The target is an HMA domain-containing protein from Lachnospiraceae, possibly just one domain of it.

Target sequence: MVSDSGDITFHKGDKLHIVIDGMMCGMCESHIKDAIRKAVPEAKDVTASHESGEAGFTMAEEENREVLIGKLHAAIDPLGYRIIGDIGVKH

Starting antibody Fv, numbered sequentially along each chain: VH: QVQLQQSGSEMARPGASVKLPCKASGDGFLVYAIHWVKQRHGHGPEWIGNIYPYTRLTNYAEKFKNKVTLTVDRSSRTVYMHLSRLTSEDSAVYYCTRIDYSSGLAYWGQGTSLTVSS VL: DILMTQTPLSLPVSLGDQASISCRSSQNLSAGGRNTFLEWYLQRPGQSPKLLIYKVSDRFSGVPDRFSGSGSGTDFTLKISRVEAEDLGIYYCFQETQGRGTFGGGTKLEIK

Computed backbone of the complex, before any changes:
């Protein structure tokens, strides 16, 4: 892992890892993926798994950390889910 | 440390409009919604609505959607609640509040006491 | 909007008693395979509401384990196993669904 949660910027190509509380079925996976695509239209390789409680996508463009996280919360929180902890970058 | 700073008292005349500030400090301003709550003296709290400061996405209780508009000035980290066509029914304490990460509404402003009288 | 009805309106107790407060929603809050955002707050005179319980049963940081929440669907309960003087005040339930919230009408916990 080449990025850390202290960096104020997510970089192009970063693979984001998001822990989601409340994703309990396959329909929830679709809701989360749609929310991510709405919040980050340029996102690539969008995934969600209710078995692991994790979602992810690849950054297509550089963006400020707090801005990106804010977009995700605005799209996800009203749907009945919660993002747990920091959003991290993985290899 | 998350803190929400509100004005202490506001006065207005019937028929006027007022703009109540909620200034946020600490982490998460662009991340979490700021919620607004009305509480008339001797009554329980009423949820008014919320705003996500980065996207400006808003949600309103049906009762307030034609009375209240929420806005944000991101550079000053301040959310505003606009109340229109004021009546004595609008006299109340107004709180802004925010969640603590994945929990409920843990951070509360001190409240603004609005008095509407001629 | 979802209506939240609390009972009783007033609950007189002696210190050390168990107290039980009920909250009923006009709609099922547990539908759809996602979180049930049902919360309990205590408000003392002259103060803002204070978070006690979130997600039906999770205690907020610093809340004593004598507070417990339970329920599902439309019926939810807050229990206080041994009431202490600091527990007196008005209790409110609160729900959030589709980004919009509703408070219950309140239950006053007071000494008889």

All structures and effects described here come from computation, and none was measured in an experiment.

Problem: Should heavy-chain Y101→S, in CDR-H3, be avoided?

Solution: No, it boosts predicted binding. The tyrosine has no lasting contact with the target, and serine only grazes target R82. So small a contact hardly explains the gain, though shedding the ring may help the loop settle. This variant becomes the working design, on which the next swap is made.

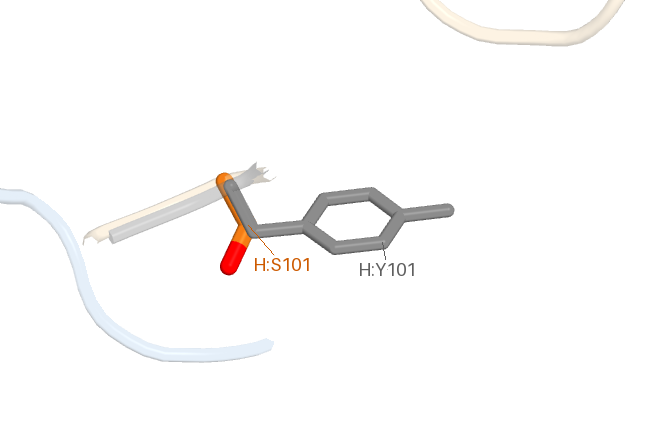
Heavy-chain Y101→S is shown with the old side chain gray and the new one orange; target residues, blue in these close-ups, are too distant to be drawn here. Dashes in these pictures mark polar contacts in a single prediction; the description keeps to bonds found in a majority of the models.

Problem: Does light-chain N35→D, in CDR-L1, make the antibody stick better?

Solution: No, predicted binding is far worse, and the antibody can no longer be placed reliably. The asparagine hydrogen-bonds to the backbone of target D21 and G80. Aspartate lacks its side-chain hydrogen donor and would bring a negative charge near D21, both plausible costs. N35 stays.

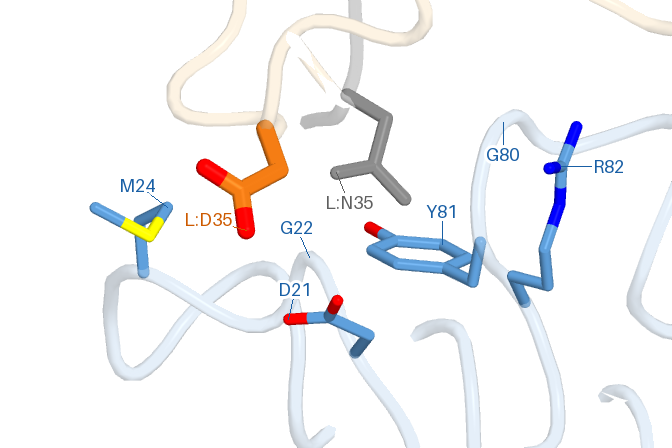
Light-chain N35→D is shown with target D21, G80 and R82.

Problem: What happens to affinity when heavy-chain V31→R/light-chain R34→S is introduced?

Solution: Predicted affinity falls. In CDR-H1, R31 keeps valine's contacts with target I69 and H73 and adds salt bridges to E66 and D86, but approaches the target's like-charged R65. In CDR-L1, S34 still bonds to the backbone of target L79 but loses arginine's hydrogen bond to H31. Either swap could be responsible, and neither is kept.

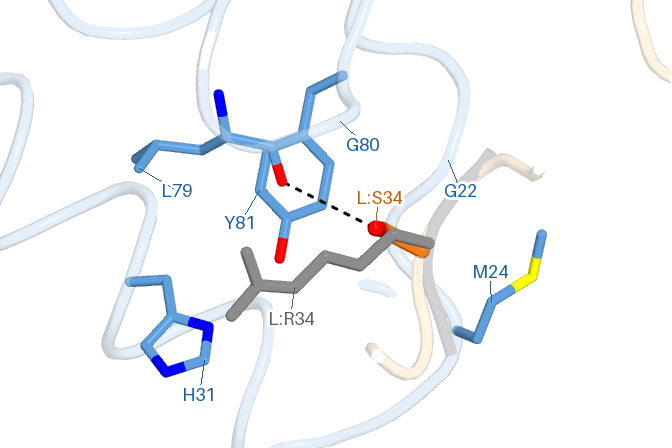
Light-chain R34→S is shown with target H31, L79, G80 and Y81.

Problem: Following light-chain F37→Y, in CDR-L1, how does the variant compare with the working design?

Solution: It is predicted to bind worse. Tyrosine still rests against target G80 and R82 and adds a hydrogen bond to the G80 backbone. However, light-chain N35 loses its bonds to the D21 and G80 backbones, gaining one to the D21 side chain instead. The hydroxyl seems to disrupt more than it adds, so F37 stays.

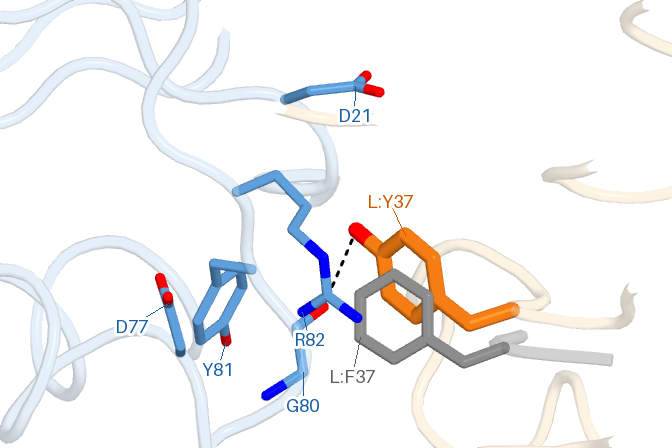
Light-chain F37→Y is shown with target D21, G80 and R82.

Problem: Should heavy-chain S101→Y/light-chain N35→V be avoided?

Solution: Yes, predicted binding drops sharply, leaving no trustworthy model of the complex. Tyrosine undoes the earlier gain at heavy-chain 101, while valine's side chain cannot hydrogen-bond to the target's D21 or G80 as asparagine can. Their shares of the loss are unknown, and both are discarded.

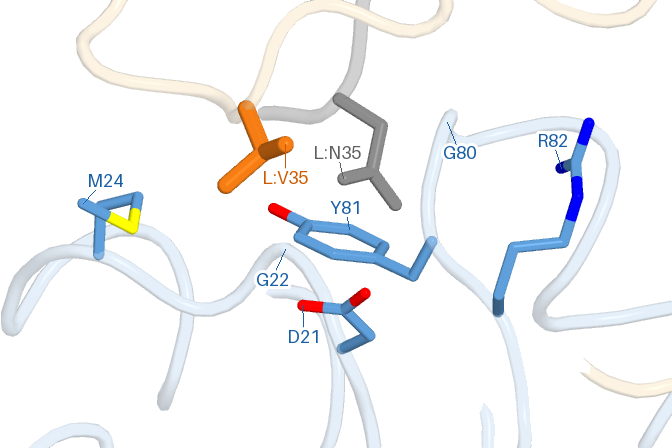
Light-chain N35→V is shown with target D21, G80 and R82.

Problem: Does light-chain N35→T/F37→Q tighten the hold on the target?

Solution: No, it makes predicted binding worse. Threonine merely brushes target D21, G22, M24 and G80, without asparagine's hydrogen bonds. Glutamine keeps the ring's contact with target R82 but not G80, and light-chain R34 loses its bond to target H31. CDR-L1 appears to loosen as a whole, and the pair is dropped.

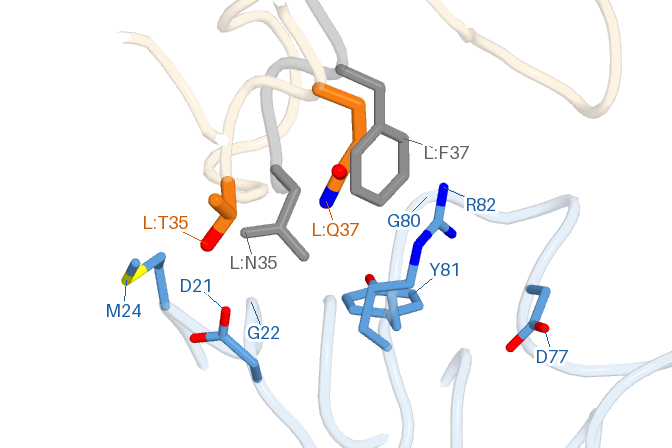
Light-chain N35→T/F37→Q is shown with target D21, G22, M24, G80 and R82.

Problem: What does heavy-chain Y32→N, in CDR-H1, do to affinity?

Solution: Predicted affinity falls steeply, and the binding arrangement becomes uncertain. The tyrosine lies against H73 on a target helix. A small amide probably cannot replace the broad surface that an aromatic ring offers a histidine. Y32 stays.

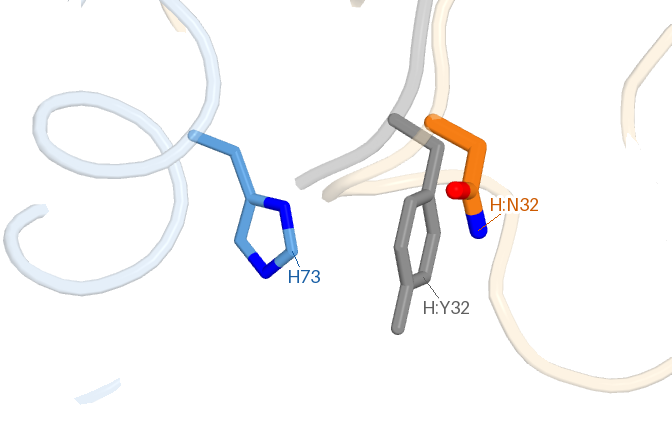
Heavy-chain Y32→N is shown with target H73.

Problem: With heavy-chain S102→P/S103→T in CDR-H3, how does the variant measure up to the working design?

Solution: It is predicted to bind better. S102 only skims target I84, whereas proline sits against both R82 and I84. T103 lightly touches R82, where serine had no stable contact. On the light chain, N35 gains a hydrogen bond to target D21, F37 reaches Y81, and Q98 forms a backbone bond with P78. Proline may supply nonpolar surface and stiffen the loop, but the gain belongs to the pair, which joins the working design.

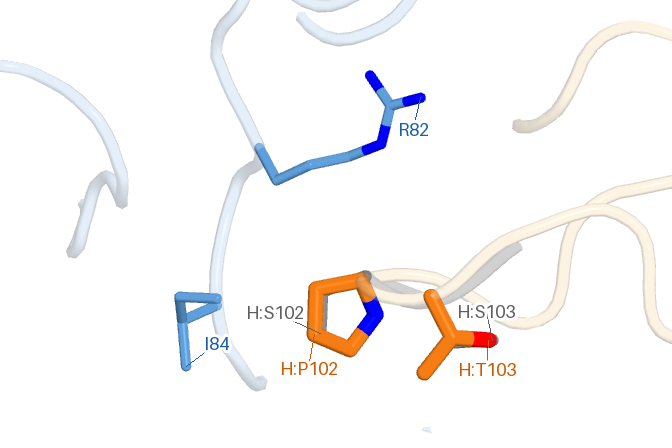
Heavy-chain S102→P/S103→T is shown with target R82 and I84.

Problem: Should light-chain E96→V, in CDR-L3, be avoided?

Solution: Yes, predicted binding drops a long way. The glutamate makes only faint contact with target R82 in the working design, and valine makes no persistent contact, which scarcely explains so large a loss. E96 does form a salt bridge with R82 in the starting design, so its negative charge may matter. It is retained.

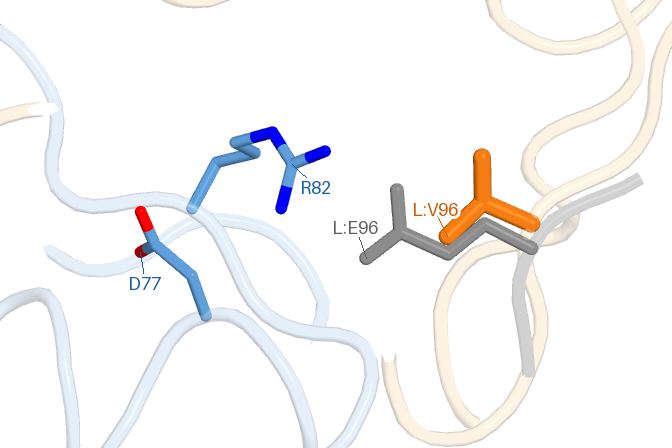
Light-chain E96→V is shown with target D77 and R82.

Problem: Does light-chain G33→S, in CDR-L1, improve binding?

Solution: No, predicted binding weakens. Serine keeps glycine's backbone hydrogen bond with target M24 and adds contact with M24 and C25, while light-chain E96 bridges to target R82. Yet neighbouring light-chain R34 loses its bond to target H31, suggesting that even a small side chain disturbs this loop. G33 stays.

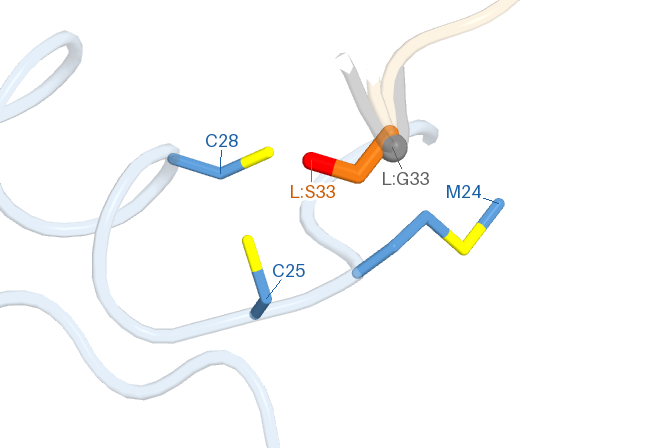
Light-chain G33→S is shown with target M24, C25 and C28.

Problem: What happens to affinity with heavy-chain Y54→F/light-chain T97→L?

Solution: Predicted affinity plunges, and no dependable complex emerges. Y54, in CDR-H2, leans on target V67 and K71, while T97, in CDR-L3, just reaches target P78. Removing a hydroxyl at the first and adding bulk at the second could each matter, but the old contacts do not settle it. Neither swap is kept.

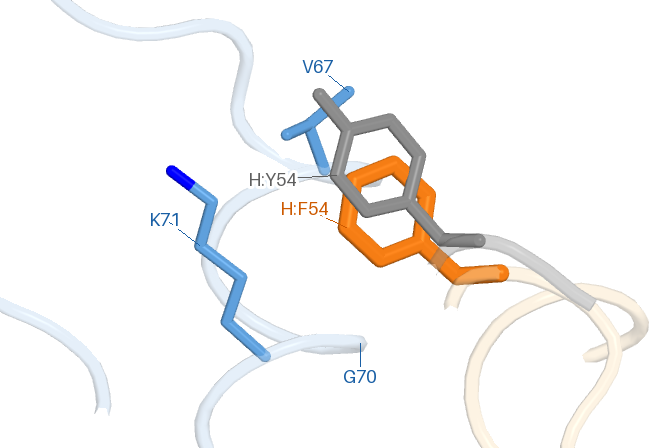
Heavy-chain Y54→F is shown with target V67, G70 and K71.

Problem: Following heavy-chain T55→R, in CDR-H2, how does the variant compare with the working design?

Solution: It is predicted to bind far worse. Threonine touches target K71 and A74, but arginine retains only A74. Light-chain G33 also loses its bond with target M24, although E96 gains the bridge to R82. A long, positive side chain probably suits the neighbourhood of K71 poorly, and the swap is dropped.

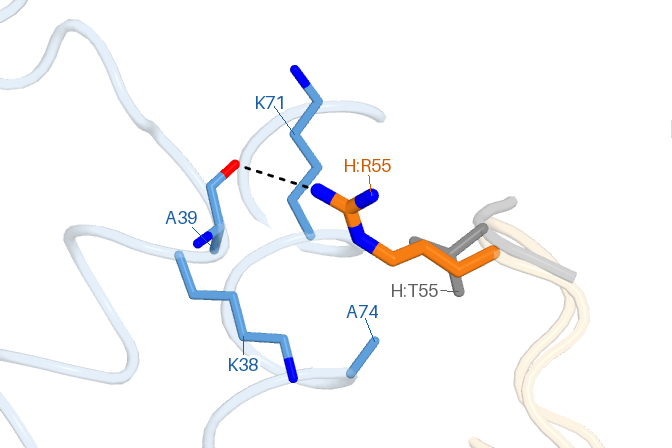
Heavy-chain T55→R is shown with target K38, A39, K71 and A74.

Problem: Should heavy-chain T55→V/light-chain F60→Y be avoided?

Solution: No, it raises predicted binding. Valine, similar in size to threonine but nonpolar, keeps target K71 and gives up A74, while heavy-chain V31 gains contact with target G70. Light-chain 60, in CDR-L2, has no lasting target contact with either ring. Valine may suit the hydrocarbon stretch of the lysine, but its effect is not isolated. Both swaps enter the working design.

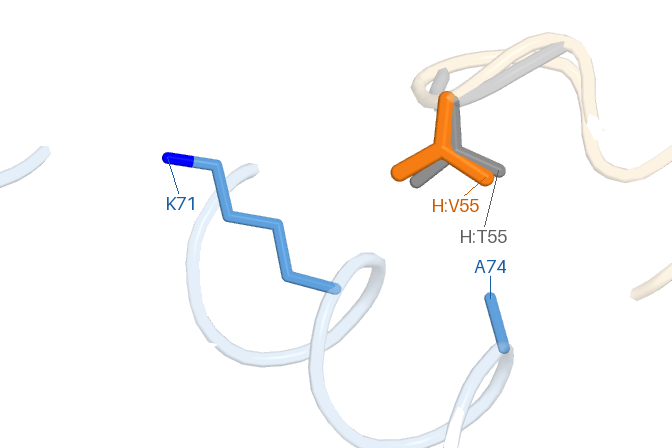
Heavy-chain T55→V is shown with target K71 and A74.

Problem: Does heavy-chain P102→D/light-chain R34→A make the antibody stick better?

Solution: No, predicted binding is much worse. Aspartate still touches target R82 and I84 but forms no salt bridge. Alanine stays against target G80 and Y81 yet loses arginine's hydrogen bonds to H31 and the L79 backbone. The contacts of heavy-chain V31 with target G70 and light-chain G33 with M24 also vanish. The loss cannot be assigned to one swap, and both are discarded.

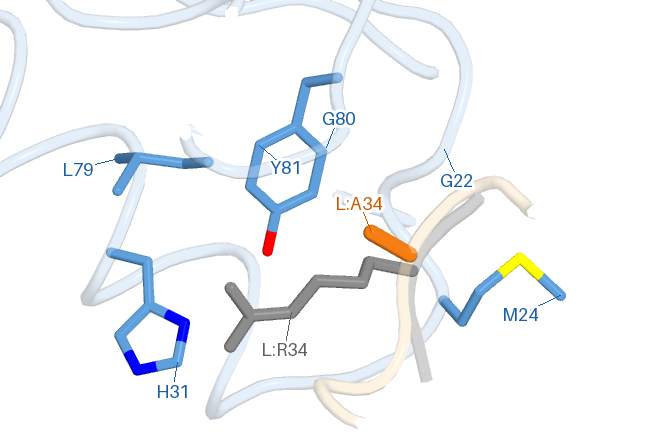
Light-chain R34→A is shown with target H31, L79, G80 and Y81.

Problem: What happens to affinity when light-chain G99→H is introduced in CDR-L3?

Solution: Predicted affinity falls sharply. Histidine presses on target P78, which glycine only grazes, but three light-chain hydrogen bonds disappear: Q98 to target P78, G33 to M24 and N35 to the D21 side chain. The ring likely nudges the light chain out of position, so G99 stays.

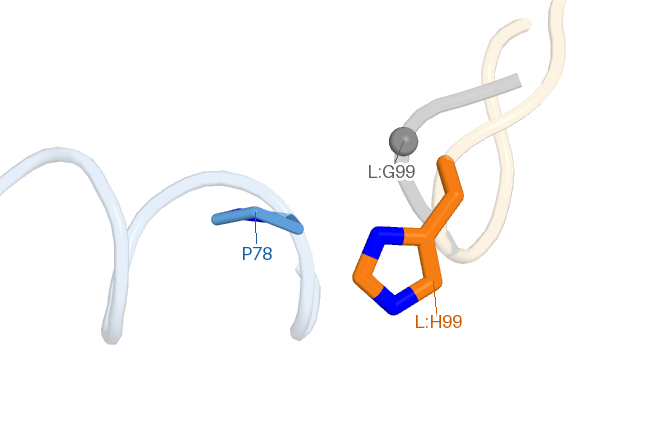
Light-chain G99→H is shown with target P78.

Problem: After heavy-chain S101→V/light-chain F37→K, how does the variant stand against the working design?

Solution: It is predicted to bind far worse. Of serine's light contacts with target H73, R82 and I83, valine keeps only I83. Lysine bonds to the backbone of target D77 but loses the ring's contact with Y81. Heavy-chain P102 and T103 gain backbone bonds to target R82, while light-chain G33 and R34 lose their bonds to M24 and H31. The rearrangement seems a poor trade, and neither swap is kept.

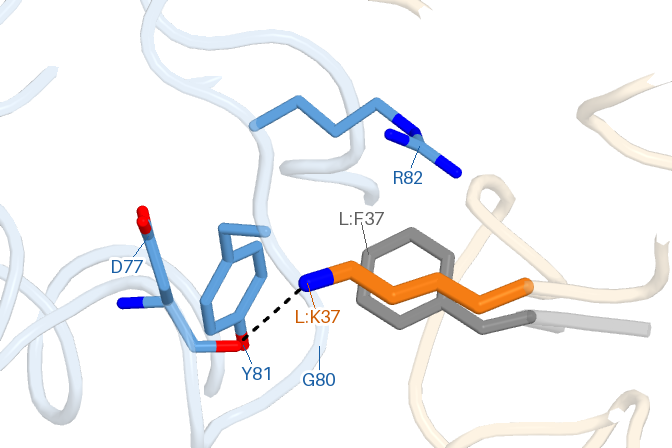
Light-chain F37→K is shown with target D77, G80, Y81 and R82.

Problem: Should light-chain N35→R be avoided?

Solution: Yes, predicted binding drops. Arginine forms a salt bridge with target D21 and keeps the backbone-to-backbone bond with G80, but loses asparagine's other backbone hydrogen bonds and approaches the target's positive R82. Heavy-chain P102 also slips off R82, and light-chain G33 loses its bond with target M24. A neutral amide apparently fits between D21 and R82 better than either charge, so N35 stays.

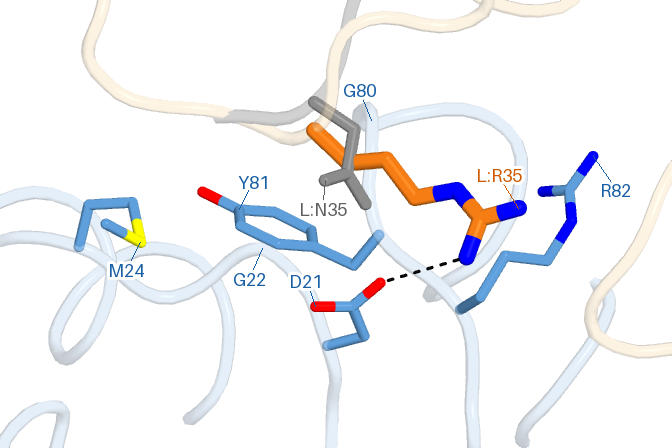
Light-chain N35→R is shown with target D21, G80 and R82.

Problem: Does heavy-chain T103→S/light-chain F37→L strengthen binding?

Solution: No, predicted binding stays roughly where it was. Serine grazes target R82 as threonine does, and leucine keeps G80 and R82 but not Y81. On the light chain, E96 gains its bridge to target R82, while R34 loses contact with G80 and N35 loses its bond to the D21 side chain. Another nonpolar residue seems tolerable at 37, at least in this pairing, but the working design is unchanged.

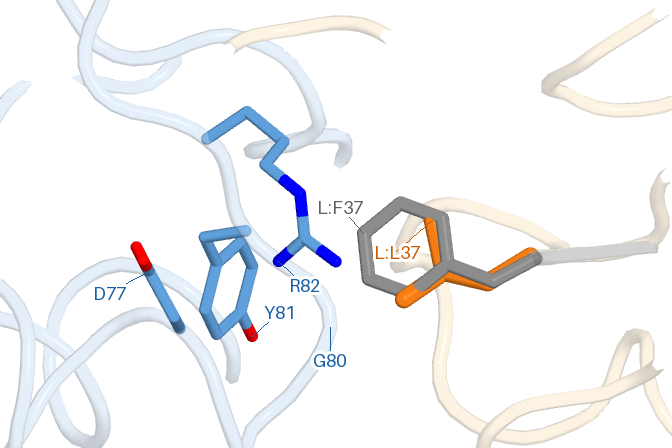
Light-chain F37→L is shown with target G80, Y81 and R82.

The best design carries heavy-chain T55→V/Y101→S/S102→P/S103→T and light-chain F60→Y. Its interface is modelled with confidence, and it is predicted to bind far better than the start.

Final sequence: VH: QVQLQQSGSEMARPGASVKLPCKASGDGFLVYAIHWVKQRHGHGPEWIGNIYPYVRLTNYAEKFKNKVTLTVDRSSRTVYMHLSRLTSEDSAVYYCTRIDSPTGLAYWGQGTSLTVSS VL: DILMTQTPLSLPVSLGDQASISCRSSQNLSAGGRNTFLEWYLQRPGQSPKLLIYKVSDRYSGVPDRFSGSGSGTDFTLKISRVEAEDLGIYYCFQETQGRGTFGGGTKLEIK

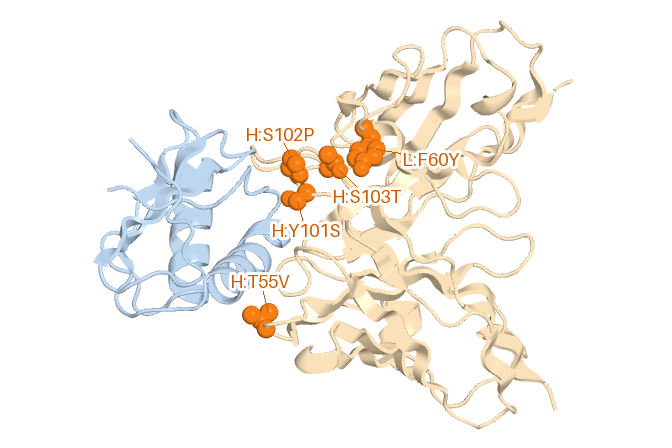
The whole final complex is shown with the target pale blue, the antibody pale orange and the side chains that differ from the start as orange spheres.

Against the target's loops, the predictions favor a precise light-chain hydrogen-bond network: glycine at 33 by target M24, arginine at 34 reaching H31 and L79, and asparagine at 35 joining D21 and G80. They also favor a nonpolar side chain at light-chain 37, glutamate at 96 near target R82, and glycine at 99, beside the backbone bond from Q98 to target P78. Light-chain K55 pairs with target D21 but was never varied.

Along the target's helix, the predictions favor an aromatic heavy-chain Y32 against H73 and a compact, uncharged residue at heavy-chain 55 by K71, with L30, V31, Y52 and Y54 supplying the surrounding contacts. In CDR-H3 they favor serine at 101, followed by the proline-threonine pair near target R82 and I84. They disfavor either charge at light-chain 35, arginine at heavy-chain 55, side chains in place of the two light-chain glycines, and new contacts won at the expense of existing light-chain hydrogen bonds.